The target is a DUF4440 domain-containing protein from Chloroflexota.

Target sequence: MSEANKAVIHRWVKAINEGNADINEELFTPETDFHVPRGTASGREGRREWFLNRLTAFPDIHATIEEQIAAGNKVVSRITFRGTHNGPLGTISPTGKSVEWTIITIDQIENGRILERFGLPDRMNLYRQLGVVTDPTYR

Starting nanobody, numbered sequentially along the chain: QVQLVETGGGLVQPGGSLRLSCTASGFDINKLMVTWYRQAPGKQRELVAVIARGGGTTNYTDSVRGRFTISRDNTKNMVYLQMNSLKPEDTAVYYCNVKGLGSWGQGTQVTVSS

Computed backbone of the complex, before any changes:
Amino acid sequence: MSEANKAVIHRWVKAINEGNADINEELFTPETDFHVPRGTASGREGRREWFLNRLTAFPDIHATIEEQIAAGNKVVSRITFRGTHNGPLGTISPTGKSVEWTIITIDQIENGRILERFGLPDRMNLYRQLGVVTDPTYR
Amino acid sequence: QVQLVETGGGLVQPGGSLRLSCTASGFDINKLMVTWYRQAPGKQRELVAVIARGGGTTNYTDSVRGRFTISRDNTKNMVYLQMNSLKPEDTAVYYCNVKGLGSWGQGTQVTVSS
């Protein structure tokens, strides 16, 4: 069901916006497979760790689903995050800067749960706004 | 109608302890994400500790990890920040905030000096 599968991602986004860590038990399994850049643990525990790290770095984080495409048991979502960098982000000390960045996810959904996610965050844009990298094509 | 009040600040010697309280009116703070921030003069406001909604999940800024503990009191509509082994660099006004709340309270001053 395309609409039911899209709704799973809406629930995940709502939980981010509410700071609701219980969503990780509801939407992910210990076996959920994540294909994201290095530094993210797999499964439900990895998703919980990611969730907490983002809420810590950006306590006011807000996610907006910009568009979704559903086909079969897969949902592609383009999501914009906004927040203020008031907590540690890995080794990056708080900068106080307001930031906005995009992630594209491809999620495989079965029985209302996410069994596999491929994620592509626009990290260059995020880090440029934080002042910790320079994009050599925009000098 | 919705209010947060920070209390428990004071003057303390290095190595001392304080317990800050975040008291909520008009809503159930124990069902919401709560963050403690601090702001020293001339500095930007920074996260100290966070407790997420659900599961008792907490995190801290690195400079306070192992010294500070955020917790909830299910019976009193309060969130606490226990601060142990206080250092002069912990001197700041401390604020609590609830995710989704658009305003800040007055904060509570913590001063660590000999």
């Amino acid at each position: 069901m395309s609409e039911a599968n899209k709704a799973v991602i809406h629930r995940w986004v709502k939980a981010i916006n509410e700071g609701n860590a219980d969503i990780n038990e509801e939407l992910f399994t210990p076996e959920t497979d994540f294909h994201v850049p290095r530094g993210t643990a797999s499964g439900r525990e990895g998703r919980r760790e990611w969730f907490l790290n983002r809420l810590t770095a950006f306590p006011d984080i807000h996610a907006t689903i910009e568009e979704q495409i559903a086909a079969g048991n897969k949902v592609v979502s383009r999501i914009t995050f906004r927040g203020t960098h008031n907590g540690p982000l890995g080794t990056i000390s708080p900068t106080g800067k307001s930031v906005e960045w995009t992630i594209i996810t491809i999620d495989q959904i079965e029985n209302g749960r996410i069994l596999e996610r491929f994620g592509l965050p626009d990290r260059m844009n995020l880090y440029r706004q934080l002042g910790v990298v320079t994009d050599p094509t925009y000098r | 109608q919705v209010q947060l009040v920070e209390t428990g600040g004071g003057l303390v010697q290095p190595g001392g302890s304080l317990r800050l309280s975040c008291t909520a009116s008009g809503f159930d703070i124990n069902k919401l994400m709560v963050t403690w921030y601090r702001q020293a003069p001339g500095k930007q406001r920074e996260l100290v500790a966070v407790i997420a909604r659900g599961g008792g999940t907490t995190n801290y800024t690195d400079s306070v990890r192992g010294r500070f503990t955020i917790s909830r009191d299910n019976t009193k509509n309060m969130v606490y920040l226990q601060m142990n082994s206080l250092k002069p660099e912990d001197t700041a006004v401390y604020y609590c905030n609830v995710k989704g709340l658009g305003s800040w309270g007055q904060g509570t001053q913590v001063t660590v000096s000999s």

All structures and binding effects described here come from computation rather than measurement.

## Round 1: Asn59Arg + Lys99Asn

The binder's Asn59, in CDR2, lies against the target's Leu52 and hydrogen-bonds to Thr56. Lys99, in CDR3, rests on target residues Asn17 to Gly19 and hydrogen-bonds to the backbone of Pro59 and Ile61. The double mutant is predicted to bind far more loosely, so the starting design remains the parent sequence. No reliable binding pose emerges. Either mutation could remove an anchoring hydrogen bond, and their effects cannot be separated.

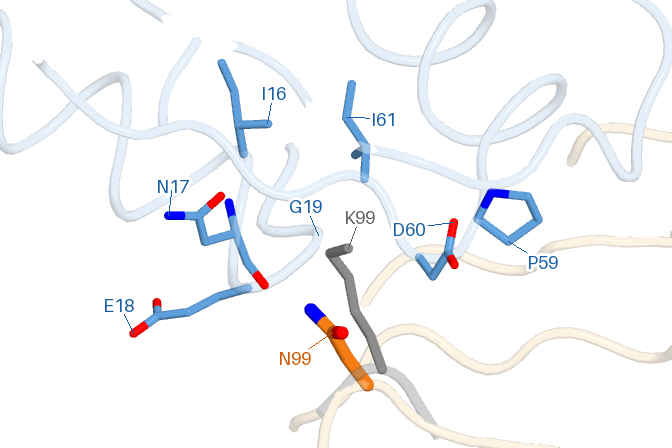
Lys99Asn, overlaid on the earlier pose near Asn17, Pro59 and Ile61, with the old side chain gray, the new one orange and target residues blue. Only one of the repeated predictions is pictured each time, with dashes for its possible hydrogen bonds; the text follows the consensus of the predictions, so the two can differ.

## Round 2: Gly55Thr + Leu101Ile

Gly55, in the binder's CDR2, only grazes the target's Asp22, and Leu101, in CDR3, has no persistent target contact. The pair is a predicted improvement and becomes the parent sequence. Thr55 hydrogen-bonds to Asp22 through both backbone and side chain, while Ile101 stays clear of the target. A hydroxyl suits a carboxylate partner, making threonine the likelier contributor, although neither mutation is tested alone.

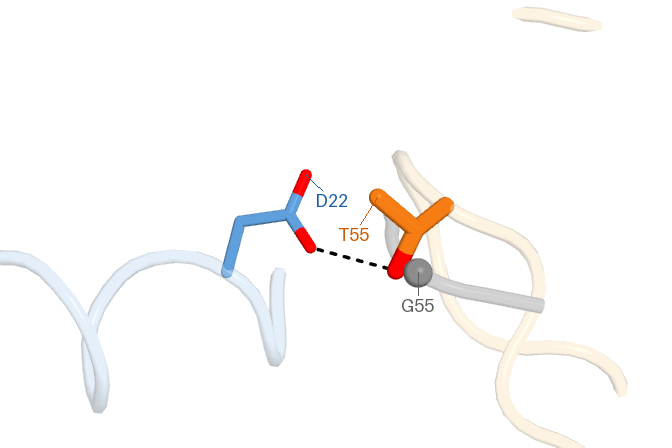
Gly55Thr beside the target's Asp22.

## Round 3: Met33Ala + Thr57Asp

The binder's Met33, in CDR1, contacts the target's Gly19, Leu55 and Pro59, while Thr57, in CDR2, leans on Leu52. Against the parent sequence, the computed result is better, and both mutations are carried forward.

Ala33 gives up Pro59 but forms a backbone-to-backbone hydrogen bond with the target's Glu18. Asp57 keeps Leu52 and adds a salt bridge to Arg48. The binder's Thr55 loses its side-chain bond to Asp22 but now touches Ala21. Closer backbone approach and charge pairing may both contribute.

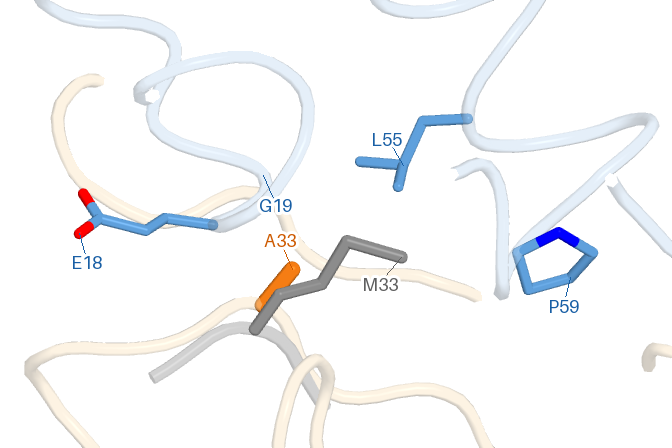
Met33Ala with the target's Glu18, Gly19, Leu55 and Pro59.

## Round 4: Thr35Phe + Val50Lys

Thr35, in the binder's CDR1, sits against the target's Pro59, and Val50, in CDR2, against Leu55 and Thr56. When both are replaced, predicted binding is severely impaired, and the pair is discarded. The complex has no dependable pose. An aromatic ring may crowd the proline, or lysine may bury a charge against a largely nonpolar patch.

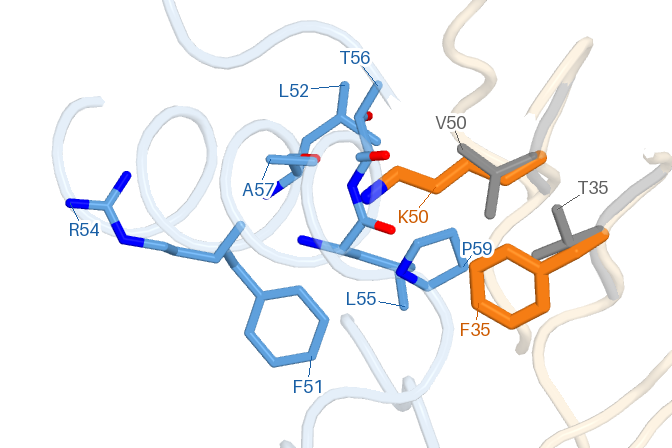
Thr35Phe + Val50Lys, overlaid on the earlier pose near the target's Leu55, Thr56 and Pro59.

## Round 5: Leu32Ile

The binder's Leu32, in CDR1, makes only glancing contact with the target's Glu18. With isoleucine, predicted affinity is neither appreciably raised nor lowered, and the parent sequence stands. Ile32 is equally peripheral, which probably explains why its branching matters little, although a few contacts elsewhere lapse.

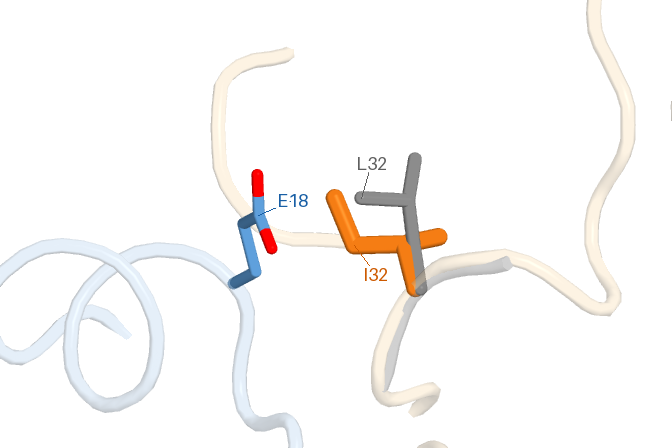
Leu32Ile beside the target's Glu18.

## Round 6: Arg53Tyr + Gly54Asn

In the binder's CDR2, Arg53 forms a salt bridge with the target's Glu18, touches Asn20 and pairs its backbone with those of Gly19 and Ala21. Gly54 brushes Asn20 and Asp22. The variant's predicted affinity decreases sharply, and it is set aside.

Tyr53 lacks the salt bridge and the Ala21 bond, while Asn54 gains a hydrogen bond to Asp22. The binder's Ala33, Gln44 and Arg45 also lose hydrogen bonds, suggesting that the altered loop disturbs how the whole nanobody sits.

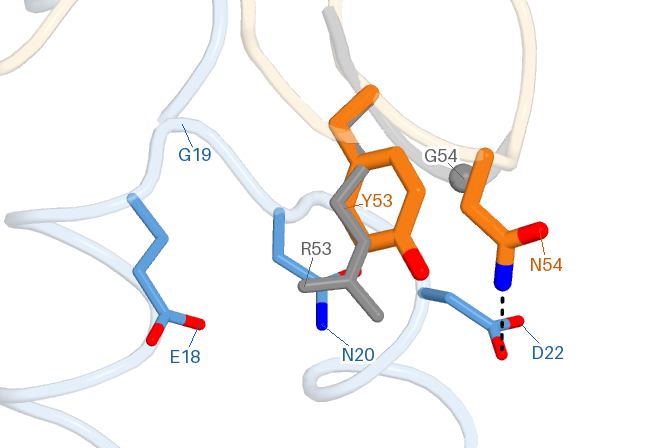
Arg53Tyr + Gly54Asn with the target's Glu18, Gly19, Asn20 and Asp22.

## Round 7: Val50Pro

The binder's Val50 covers Leu55 and Thr56 on a target helix. The proline variant is expected to bind far more weakly and is not retained. Pro50 touches the same residues, but hydrogen bonds from the binder's Gln44, Arg45 and Asn59 to the target's Pro94, Asn86 and Thr56, respectively, disappear. Proline has no amide hydrogen and may distort the strand that supports this face.

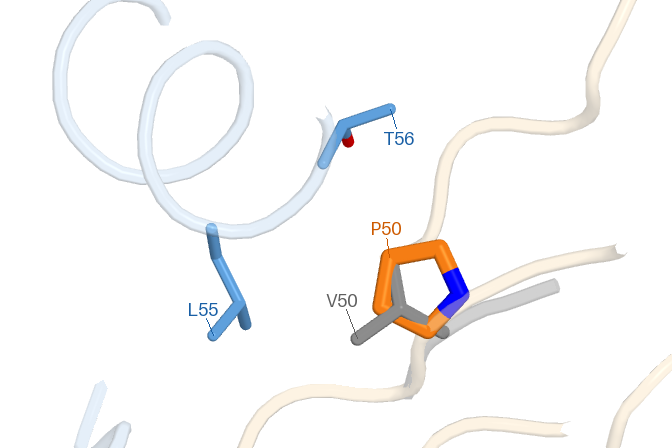
Val50Pro against the target's Leu55 and Thr56.

## Round 8: Gly54Arg + Thr55Glu

The binder's Gly54 skims the target's Asn20 and Asp22, while Thr55 contacts Ala21 and Arg48 and bonds through its backbone to Asp22. The pair is a predicted regression from the parent sequence and is dropped.

Arg54 forms salt bridges with the target's Asp22 and Glu25 but approaches the like-charged Arg48. Glu55 makes no lasting contact, and the binder's Arg53 loses its backbone bond to Ala21. The new charge pairs apparently fail to compensate for a loop that fits less closely.

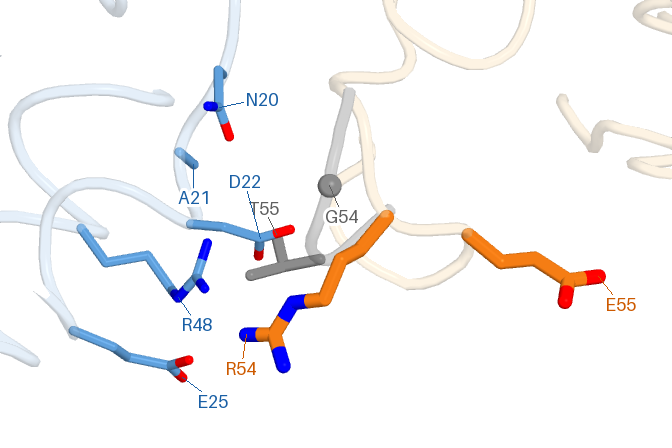
Gly54Arg + Thr55Glu near the target's Ala21, Asp22, Glu25 and Arg48.

## Round 9: Arg53Gly

The binder's Arg53 pairs with the target's Glu18 and touches Asn20, in addition to its backbone bonds to Gly19 and Ala21. Glycine gives better computed binding, and this variant becomes the parent sequence.

Both backbone bonds survive, and Lys31, in the binder's CDR1, now reaches Asn20 and forms a salt bridge with Asp22. The Glu18 salt bridge is therefore dispensable in the model. Removing arginine probably makes room for the lysine or eases the loop's conformation.

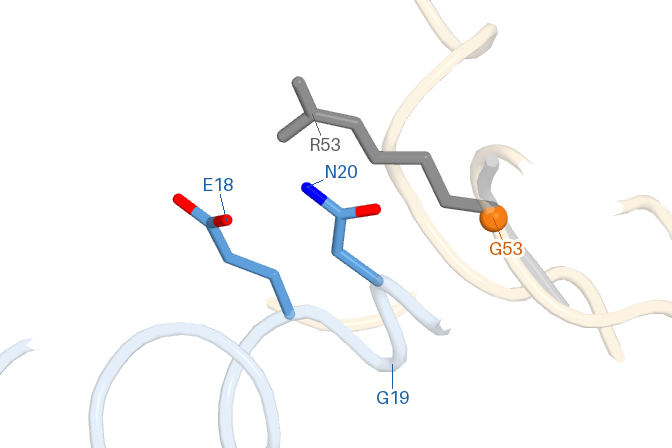
Arg53Gly with the target's Glu18, Gly19 and Asn20.

## Round 10: Leu32Phe

The binder's Leu32 now rests against the target's Glu18. With phenylalanine introduced, the prediction is essentially unchanged, and leucine stays. Phe32 keeps that contact, while neighbouring Lys31 exchanges its packing on Asn20 and its Asp22 salt bridge for a backbone hydrogen bond to Asn20. The ring seems to gain little from this polar edge of the site.

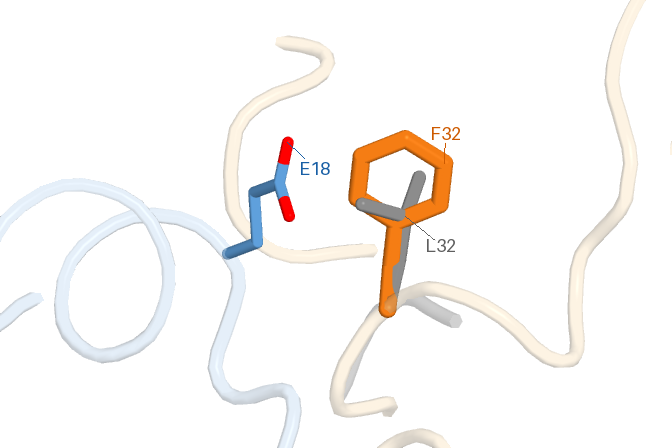
Leu32Phe beside the target's Glu18.

## Round 11: Ala33Ser + Gly53Ser

The binder's Ala33 bonds to the backbone of the target's Glu18 and touches Gly19 and Leu55, and Gly53 bonds to the backbone of Gly19 and Ala21. Relative to the parent sequence, modelled affinity is greatly lowered, and neither serine is kept.

Ser33 and Ser53 hydrogen-bond to Gly19 and Ala21, respectively, but the original backbone pairings and the Leu55 contact of position 33 vanish. The binder's Lys31 and Thr55 also release Asp22. Even a small polar side chain, at one or both positions, may disrupt this close fit.

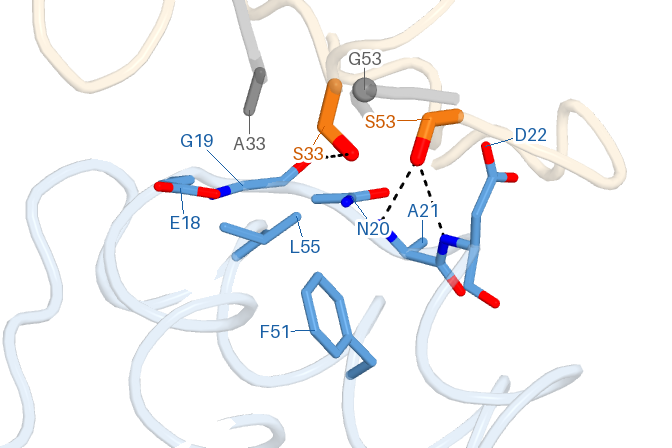
Ala33Ser + Gly53Ser near the target's Glu18, Gly19, Ala21 and Leu55.

## Round 12: Asp57Glu + Gly100Asp

The binder's Asp57 pairs with the target's Arg48 and touches Leu52, while Gly100, in CDR3, scarcely reaches Asn17. Predicted affinity is maintained, and the parent sequence is unchanged. Glu57 keeps Leu52 but loses the salt bridge, and Asp100 lies near the target's similarly charged Glu18. The binder's Lys99 gains a contact with Asp60, but the contacts do not readily explain why these apparent penalties cost so little.

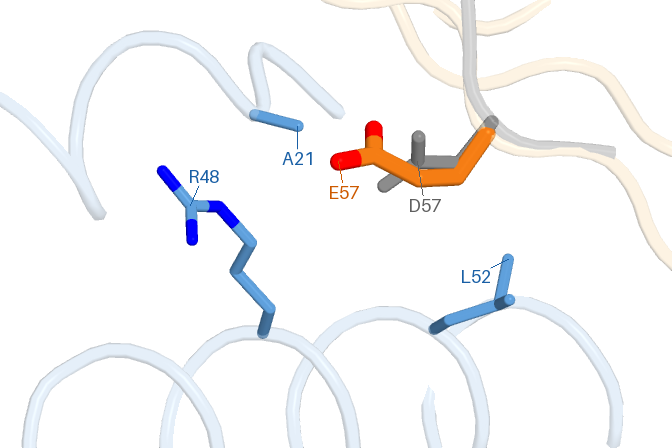
Asp57Glu near the target's Ala21, Arg48 and Leu52.

## Round 13: Gly54Tyr

The binder's Gly54 lies at the fringe of the target's Asn20 and Asp22. The tyrosine variant is predicted to bind more loosely and is rejected. Tyr54 packs against both residues, but the binder's Lys31 loses them and Thr55 loses its backbone bond to Asp22. The ring appears to displace more useful polar interactions.

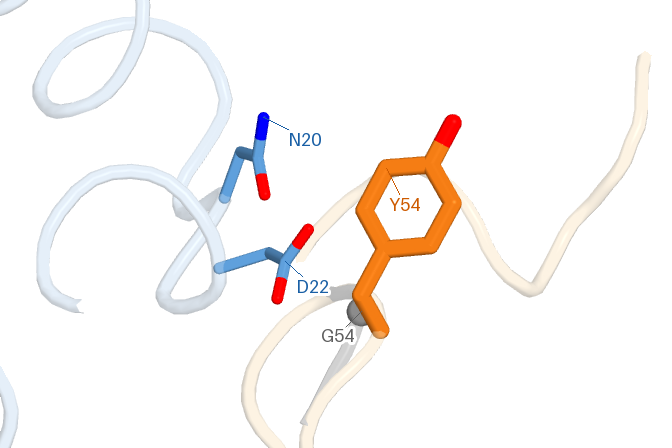
Gly54Tyr against the target's Asn20 and Asp22.

## Round 14: Leu32Tyr + Lys99Thr

The binder's Leu32 touches the target's Glu18. Lys99 contacts Asn17, Glu18, Leu55 and Ile61, hydrogen-bonding to the backbone of Asn17 and Ile61. The pair brings no clear predicted change and is not adopted.

Tyr32 stays on Glu18, and the binder's Lys31 rearranges as it does beside Phe32. Thr99 retains Glu18 and bonds instead to the backbone of the target's Pro59. A shorter hydrogen-bond donor thus seems adequate here, at least alongside Tyr32.

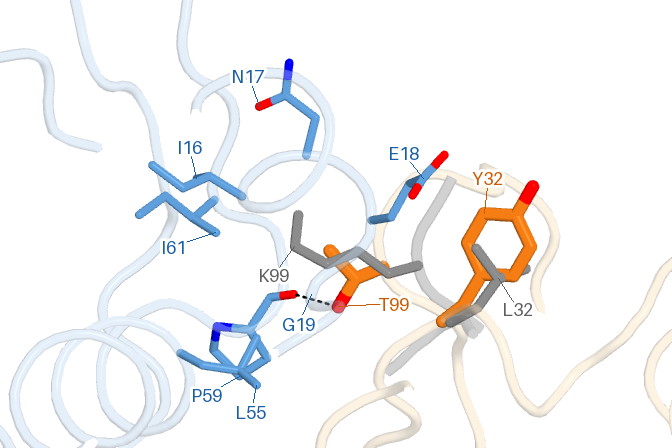
Leu32Tyr + Lys99Thr near the target's Asn17, Glu18, Pro59 and Ile61.

## Round 15: Gly54Glu

Here the binder's Gly54, with its faint contacts to the target's Asn20 and Asp22, becomes acidic. The computed result is worse, so glycine remains. Glu54 touches both residues, and the binder's Lys31 and Thr55 lose the same interactions as with tyrosine. Repulsion from Asp22 may contribute, but the shared pattern points to crowding or to a turn that needs glycine's flexibility.

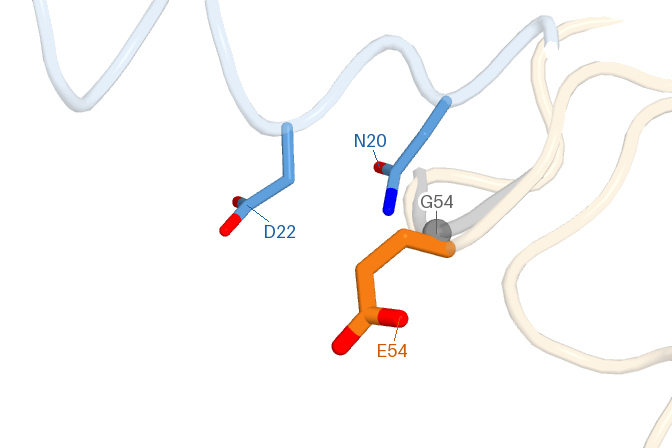
Gly54Glu against the target's Asn20 and Asp22.

## Round 16: Leu32Lys

The binder's Leu32, lying against the target's Glu18, is given a positive charge. Binding is expected to be about the same, and the parent sequence is retained. Lys32 only grazes Glu18 and Gly19 and forms no salt bridge, consistent with a side chain directed largely away from the target.

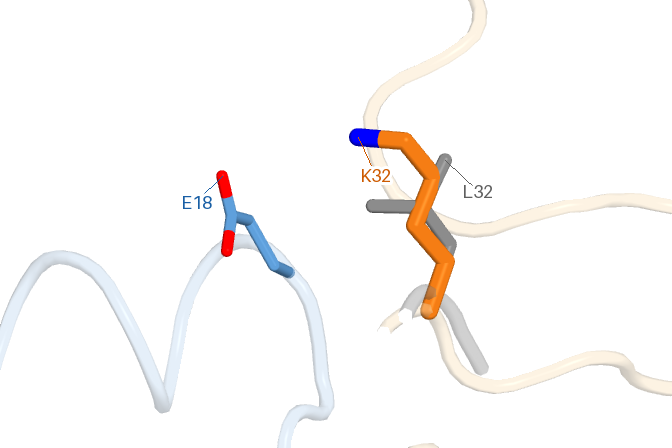
Leu32Lys beside the target's Glu18.

## Round 17: Gly100Tyr

The binder's Gly100 has only marginal contact with the target's Asn17. Tyrosine leaves predicted affinity at much the same level and is not carried forward. Tyr100 lies across Asn17 and Glu18, but covering these polar residues apparently adds little.

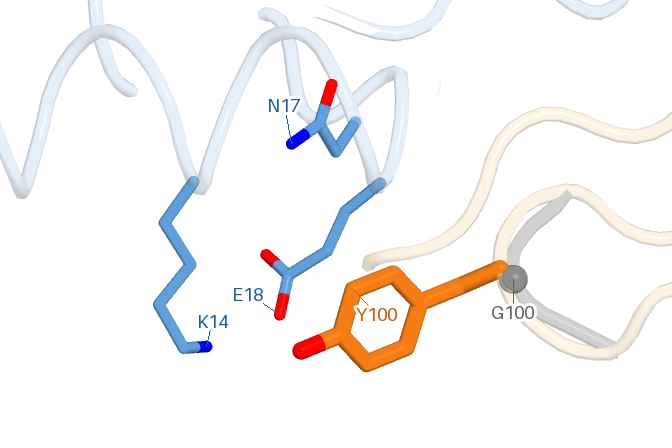
Gly100Tyr near the target's Lys14, Asn17 and Glu18.

## The final design and the target's preferences

The best design comes from round 9 and carries Met33Ala + Arg53Gly + Gly55Thr + Thr57Asp + Leu101Ile. It is predicted to bind far better than the starting nanobody, with a confidently modelled interface.

Final sequence: QVQLVETGGGLVQPGGSLRLSCTASGFDINKLAVTWYRQAPGKQRELVAVIAGGTGDTNYTDSVRGRFTISRDNTKNMVYLQMNSLKPEDTAVYYCNVKGIGSWGQGTQVTVSS

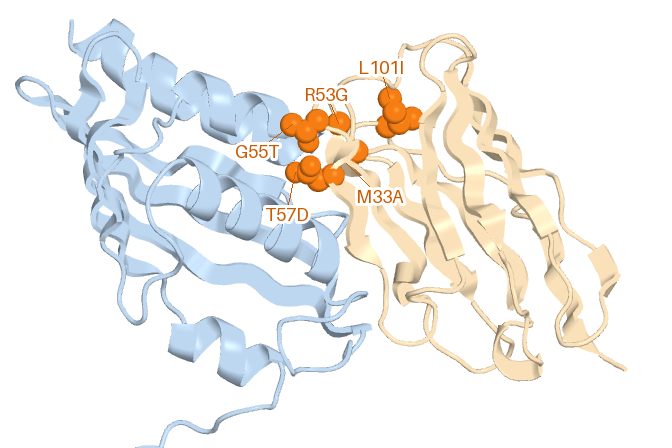
The final complex, with the target pale blue, the binder pale orange and side chains that differ from the start as orange spheres.

The predictions favor a binder whose backbone closely follows the target from Glu18 to Asp22. Alanine at binder position 33 and glycines at 53 and 54 suit this approach, with Lys31 and Thr55 engaging the target's Asp22. Aspartate at binder position 57 complements the target's Arg48, although that salt bridge appears dispensable.

The target's Leu52, Leu55, Thr56 and Pro59 are met by compact residues, the binder's Thr35, Val50 and hydrogen-bonding Asn59. Framework residues Tyr37, Gln44 and Leu47 extend the interface to the target's Asn86 and Pro94. Binder position 99 appears to suit a donor that reaches the target backbone, such as lysine or threonine, while positions 32 and 100 tolerate varied chemistry without gain.

The predictions disfavor proline at binder position 50 and every replacement tried for Gly54. They also disfavor Asn59Arg + Lys99Asn, Thr35Phe + Val50Lys and Ala33Ser + Gly53Ser, in which individual effects remain unresolved. Overall, they favor preserving backbone hydrogen bonds over adding side-chain contacts at their expense.